# Refining a nanobody against antibiotic biosynthesis monooxygenase

The target is antibiotic biosynthesis monooxygenase from a Steroidobacteraceae bacterium.

Target sequence: MYRIVWEYDVRPEQITQFEQVYSSEGLWAQFFRNSADYIGTELFRATGETRRYITLDRWRSRAAYEAFRKTFAADYAHLDEWCERLVEHERTLGVTDDGKD

Starting nanobody, numbered sequentially along the chain: EVQLVESGGGTVQPGGSLRLSCEVSGTIFRDRNNGWDRQAPGKQRELVATILIRFGTLYADSVKGRFAISRDKDKNTVYLEMNNLKPEDTAVYYCDVGDYDDDTGDSDHSWGQGTQVTVSS

Here is the predicted structure of the unmutated complex.
Amino acid sequence: MYRIVWEYDVRPEQITQFEQVYSSEGLWAQFFRNSADYIGTELFRATGETRRYITLDRWRSRAAYEAFRKTFAADYAHLDEWCERLVEHERTLGVTDDGKD
Amino acid sequence: EVQLVESGGGTVQPGGSLRLSCEVSGTIFRDRNNGWDRQAPGKQRELVATILIRFGTLYADSVKGRFAISRDKDKNTVYLEMNNLKPEDTAVYYCDVGDYDDDTGDSDHSWGQGTQVTVSS
Repeated sequence: MYRIVWEYDVRPEQITQFEQVYSSEGLWAQFFRNSADYIGTELFRATGETRRYITLDRWRSRAAYEAFRKTFAADYAHLDEWCERLVEHERTLGVTDDGKD
Repeated sequence: EVQLVESGGGTVQPGGSLRLSCEVSGTIFRDRNNGWDRQAPGKQRELVATILIRFGTLYADSVKGRFAISRDKDKNTVYLEMNNLKPEDTAVYYCDVGDYDDDTGDSDHSWGQGTQVTVSS
């Protein structure tokens, strides 16, 4: 299983929309479900009064994720550019891979 | 040059319906994403619906089941059918055409001037 962890600093006025878009049933999850190897996304809010969120994306393999990114590159870029308006900063915290390519 | 002409906006009562049209013209050399954004007063622009290059359609949660996006390739026109309209749907609606540059990895959007939709309560 291949896991990707992202961190976001969300614009205060965009929190509601960000949660809708990045939820397990949101636009990103709907888009990724075009791949049978996508397992799911979990959204976590940092405790306290922060605008910080973490997503955990799960895929059956790294190769499946990379193939999806290649095949849907234009669609991914379209959605990613639109979503940049929701956040001040985003970064990958890391990936985990249990070795099943 | 890509040109976008939006039409079909207006004022409607809650529960009513409208059909927005966007005629796309100009030089088009490759497949593009087509969609609709909206901006309500005092709010940021949000994605409403989009037609993806390789796979079907995506909708914002707030409009699922009520709105339908479609495309007529012969007329190079994108439609947004809006049903069961609510006061919160009041906004300027923009036709959106996405363009992706393989060399730079950047994507750009072209938008029209927008069409006003007002749902009066």

All structures and binding effects described here come from computation, not measurement.

## Step 1: F55A

F55A, in CDR2, makes predicted binding much stronger. The starting nanobody cannot be placed reliably on the target, whereas A55 nestles against target F31, N34 and F72, and its backbone hydrogen-bonds to N34 and D75. A phenyl ring is probably too bulky for this close approach. The variant becomes the parent, the design on which further substitutions are made.

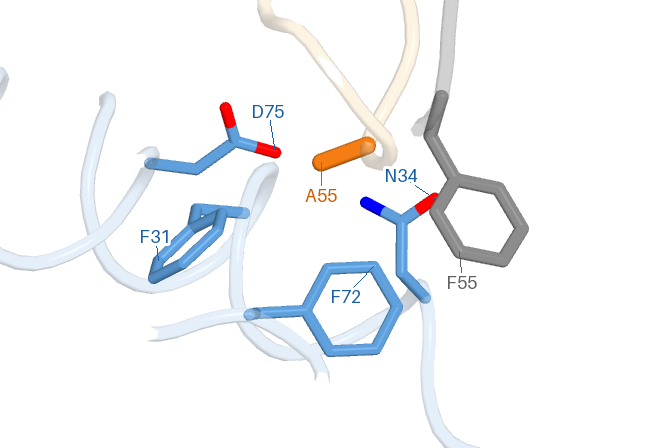
F55A beside target F31, N34, F72 and D75, with the old side chain gray, the new one orange and target residues blue. The close-ups each come from a single predicted structure, whose polar contacts are dashed; a bond that most other predictions lack is treated as absent in the text.

## Step 2: N33H

N33H, in CDR1, is computed to be favorable. Like asparagine, histidine hydrogen-bonds to target D75 and touches H78, but it also rests against A74 and D75 and bonds to the A74 backbone. Elsewhere, binder H109 leaves target W82, and binder D108 no longer sits near target E81. Relief of that charge repulsion may contribute to the gain. N33H is carried forward.

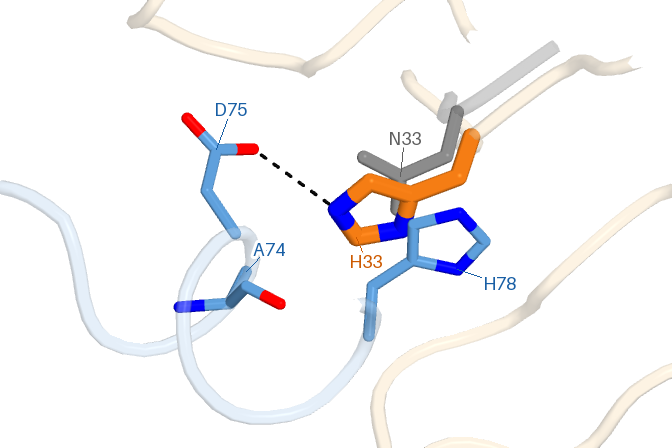
N33H with target A74, D75 and H78.

## Step 3: L52H

L52H, in CDR2, is predicted to be strongly deleterious. Leucine lies against target F31 and D75, and with histidine no dependable binding arrangement emerges. A polar ring is plausibly a poor replacement for an aliphatic side chain beside the hydrophobic F31. The parent keeps L52.

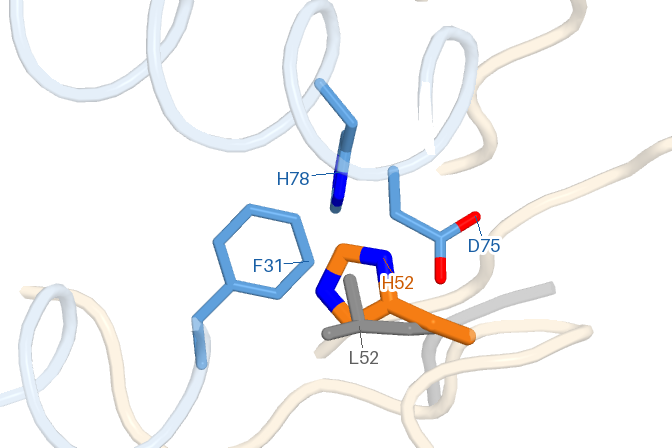
L52H with target F31, D75 and H78.

## Step 4: H33P+R54V+L58I

H33P+R54V+L58I underperforms the parent in silico. P33 retains only the contact with target H78. In CDR2, V54 loses arginine's packing and hydrogen bond with target T71, while I58 keeps target F31 but trades Q30 and L79 for L27. Binder T50 also loses its hydrogen bond to target H78. The cost cannot be assigned to one substitution, and none is kept.

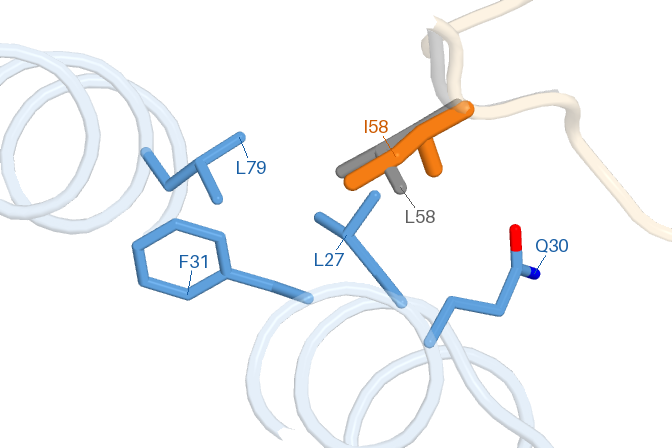
L58I with target L27, Q30, F31 and L79.

## Step 5: H33I

H33I is predicted to be neutral. Isoleucine touches target H78 but gives up histidine's hydrogen bonds to A74 and D75, suggesting that these are dispensable. Elsewhere, a bond from binder H109 to target E81 appears as the one from binder T50 to target H78 disappears. The parent is unchanged.

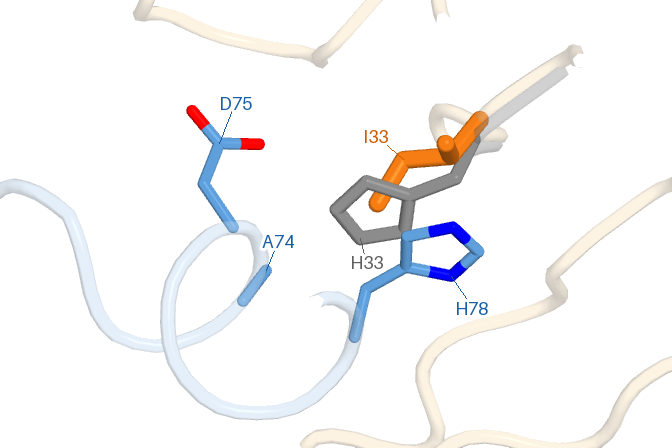
H33I with target A74, D75 and H78.

## Step 6: D106S

With D106S, in CDR3, predicted binding stays about the same. Aspartate has no lasting contact with the target, and serine only grazes target A77, so the position seems peripheral. The substitution is not adopted.

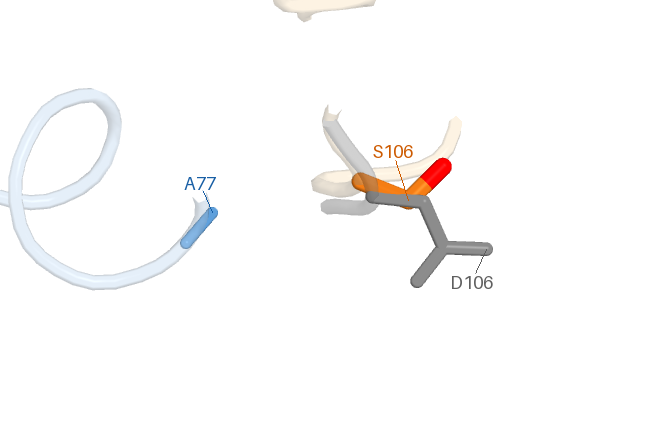
D106S with target A77.

## Step 7: I53L

The predicted effect of I53L, in CDR2, is negligible. Both residues hydrogen-bond to target D75 through the main chain, an interaction that swapping similar aliphatic side chains need not disturb. The parent stays as it is.

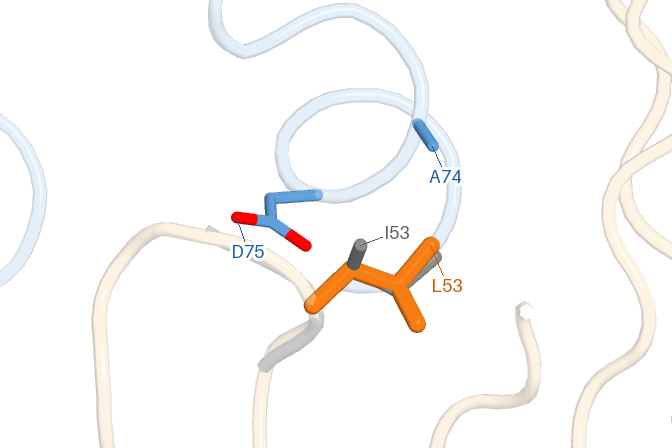
I53L with target A74 and D75.

## Step 8: H33P+R54V

H33P+R54V is computed to be unfavorable. Proline drops the hydrogen bonds to target A74 and D75. Valine preserves contact with target F72 and D75 but cannot replace arginine's bond to the T71 backbone. The pair is thus costly even without L58I. Since H33I sheds the same bonds harmlessly, proline's rigidity or the loss of target T71 is a likelier cause. Both substitutions are discarded.

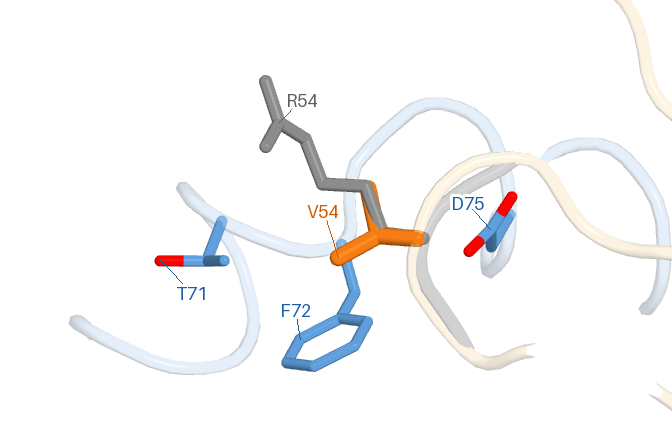
R54V with target T71, F72 and D75.

## Step 9: H33G+L52R+S107H

Predicted binding is far weaker with H33G+L52R+S107H. In the parent, H33 and L52 both meet target D75, while S107 in CDR3 only brushes target A77, H78 and E81. The variant has no reliable placement, leaving no new contacts to interpret. The resemblance to L52H suggests trouble with a polar residue beside target F31, though the other substitutions may contribute. The parent stands.

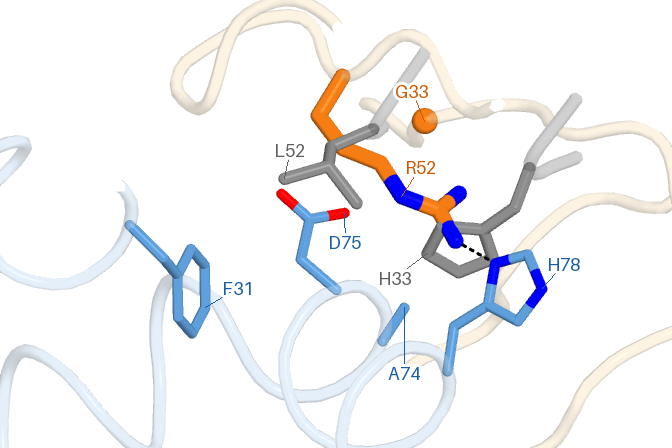
L52R and H33G with target F31, A74, D75 and H78.

## Step 10: H33S

H33S performs on a par with the parent in silico. Serine keeps the contact with target H78 and loses those with A74 and D75. A small polar residue and a branched hydrophobic one both match histidine, so the position appears fairly tolerant. H33S is not carried forward.

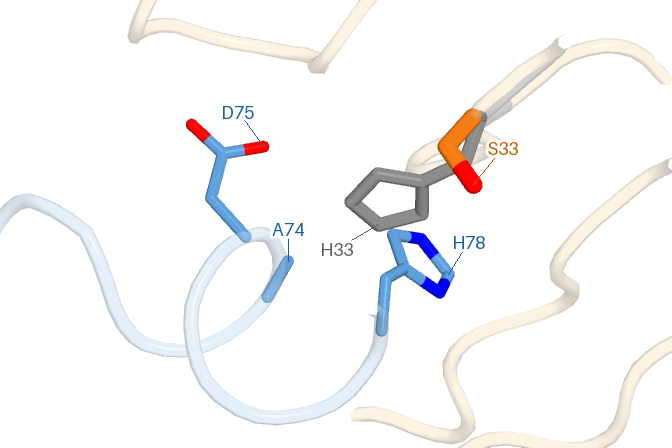
H33S with target A74, D75 and H78.

## Step 11: L52Y+I53N+D106M

The predicted effect of L52Y+I53N+D106M is negative. Y52 hydrogen-bonds to target H78 but leaves F31. N53 loses the main-chain bond to target D75, and M106 only skims target E81. Binder H33 also switches its hydrogen bond from target D75 to H78. A looser hold on F31 and D75 may explain the combined result, and the set is rejected.

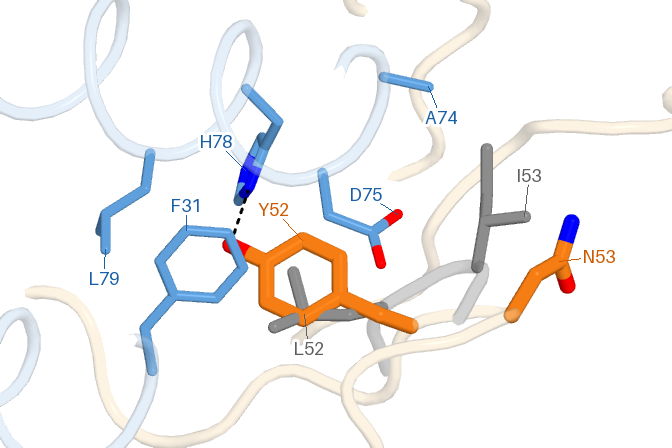
L52Y and I53N with target F31, A74, D75, H78 and L79.

## Step 12: L52F+R54V

L52F+R54V weakens predicted binding. F52 reaches target H78 and L79 at the expense of F31, while V54 picks up target F31 but loses T71. Binder L58 also shifts from target F31 to L27. As with tyrosine, an aromatic residue at position 52 fails to reproduce leucine's packing, although R54V may equally be responsible. Neither is retained.

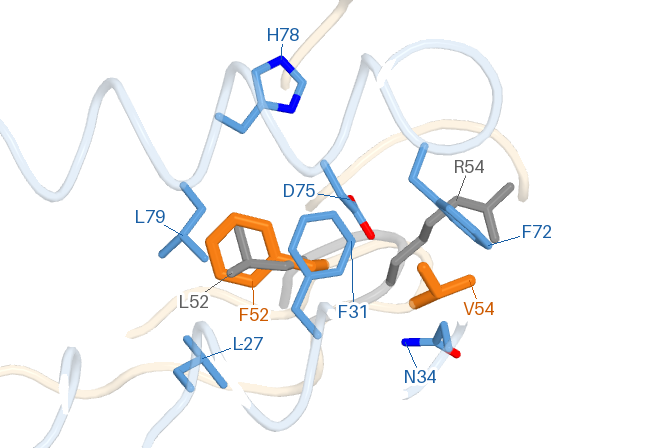
R54V and L52F near target F31, F72, D75, H78 and L79, with the old binder laid onto the new pose.

## Step 13: H33I+G98F+D106Y

H33I+G98F+D106Y outperforms the parent in silico. In CDR3, where glycine has no stable contact, F98 lies against target A77, H78 and E81. I33 keeps only target H78, and Y106 makes no persistent contact. Because H33I alone is neutral, the added surface at position 98 is a plausible explanation, but no variant isolates it. All three substitutions enter the parent.

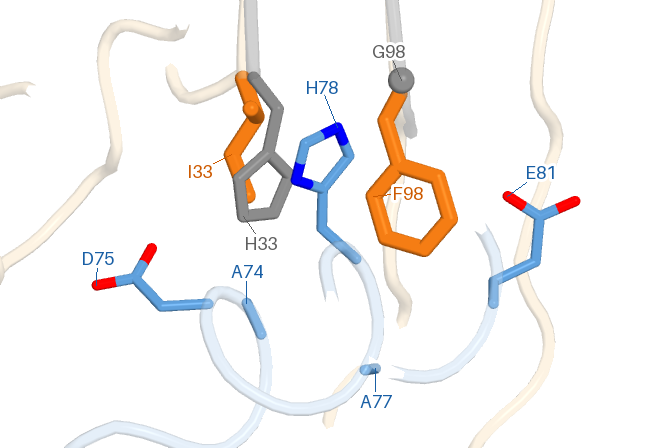
H33I and G98F with target A74, D75, A77, H78 and E81.

## Step 14: A55V

A55V is computed to be highly unfavorable. Valine still touches target F31, N34 and F72, but alanine's backbone hydrogen bond to D75 is gone, and several framework contacts rearrange. Together with the starting phenylalanine, this suggests a tight space where even two extra methyl groups displace the loop. The parent keeps A55.

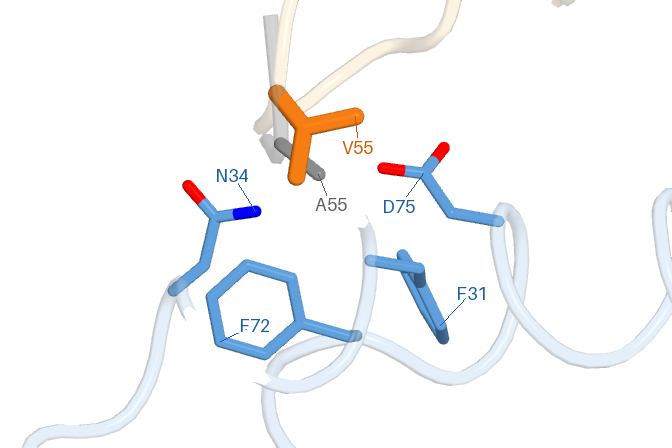
A55V with target F31, N34, F72 and D75.

## Step 15: L58V+Y100R

L58V+Y100R is predicted to be deleterious. The shorter V58 keeps target Q30 but exchanges F31 for L27. In CDR3, R100 maintains tyrosine's contacts with target A74 and A77 but loses A73. Either reduced coverage of F31 or a charge against these nonpolar alanines could be costly. The parent does not change.

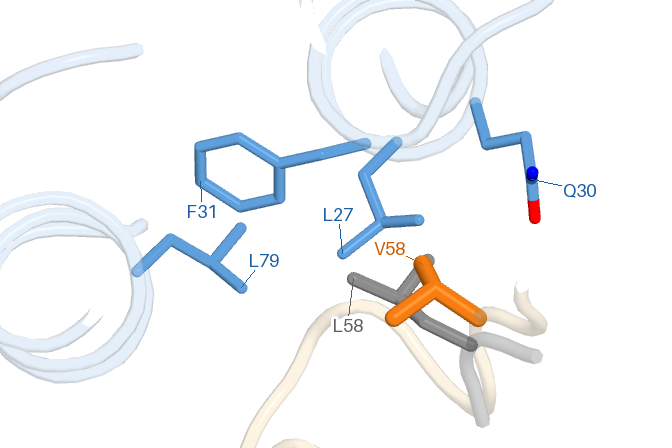
L58V with target L27, Q30, F31 and L79.

## Step 16: I53L+F98H

I53L+F98H has a positive predicted effect. L53 preserves the backbone bond to target D75. H98 gives up target A77 and E81 but stays against H78 and adds a hydrogen bond to it. Binder Y100 trades packing with target A73 and A77 for a bond to the A74 backbone. The neutrality of I53L in an earlier parent points toward the histidine, whose ring can both pack and hydrogen-bond, though F98H is not tested alone. Both substitutions are kept.

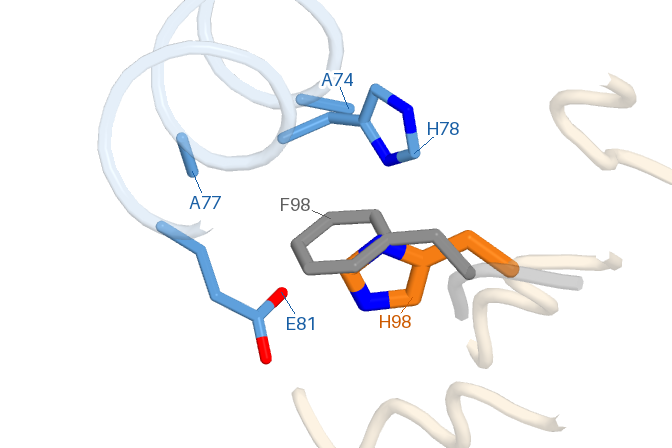
F98H with target A74, A77, H78 and E81.

## The design with N33I+I53L+F55A+G98H+D106Y

The step 16 variant is the best overall, with a confidently modelled interface and much stronger predicted binding than the starting nanobody.

Final sequence: EVQLVESGGGTVQPGGSLRLSCEVSGTIFRDRINGWDRQAPGKQRELVATILLRAGTLYADSVKGRFAISRDKDKNTVYLEMNNLKPEDTAVYYCDVHDYDDDTGYSDHSWGQGTQVTVSS

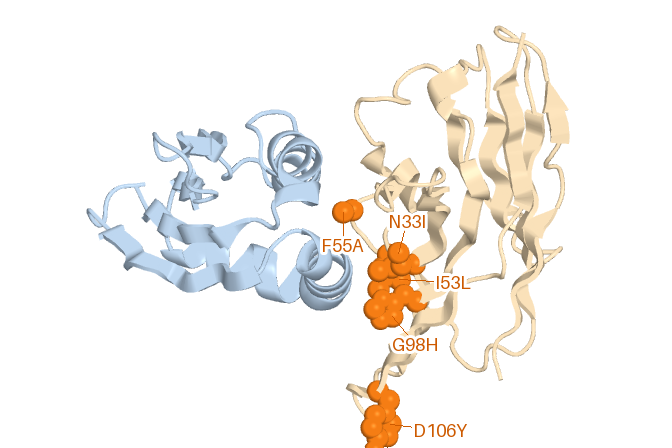
The whole final complex, with the target pale blue, the binder pale orange and side chains that differ from the start as orange spheres.

## What this target wants from a binder

The predictions favor a CDR2 that fits closely against target F31, F72 and D75, with the backbone of binder residues 53 to 55 hydrogen-bonding to D75. The clearest preferences are a small alanine at binder position 55 and an aliphatic leucine at 52. Keeping binder R54, which reaches target T71, and binder L58, which covers target Q30, F31 and L79, also looks favorable, although that evidence comes from combined substitutions.

Around target H78, the models favor a ring at binder position 98, apparently best when it can hydrogen-bond, with binder Y100 against target A74. Binder position 33 accepts histidine, isoleucine or serine, and 106 seems to matter little. Framework residues D37, Q44, R45 and L47 extend the modelled interface across target E13, Q14, Q17, L27 and W82, but their preferences are untested.

The predictions argue against extra bulk at binder position 55 and histidine at 52. With less certainty, they also disfavor arginine or larger aromatics at 52, proline or glycine at 33, asparagine at 53, beta-branched residues at 54 or 58, and arginine at 100.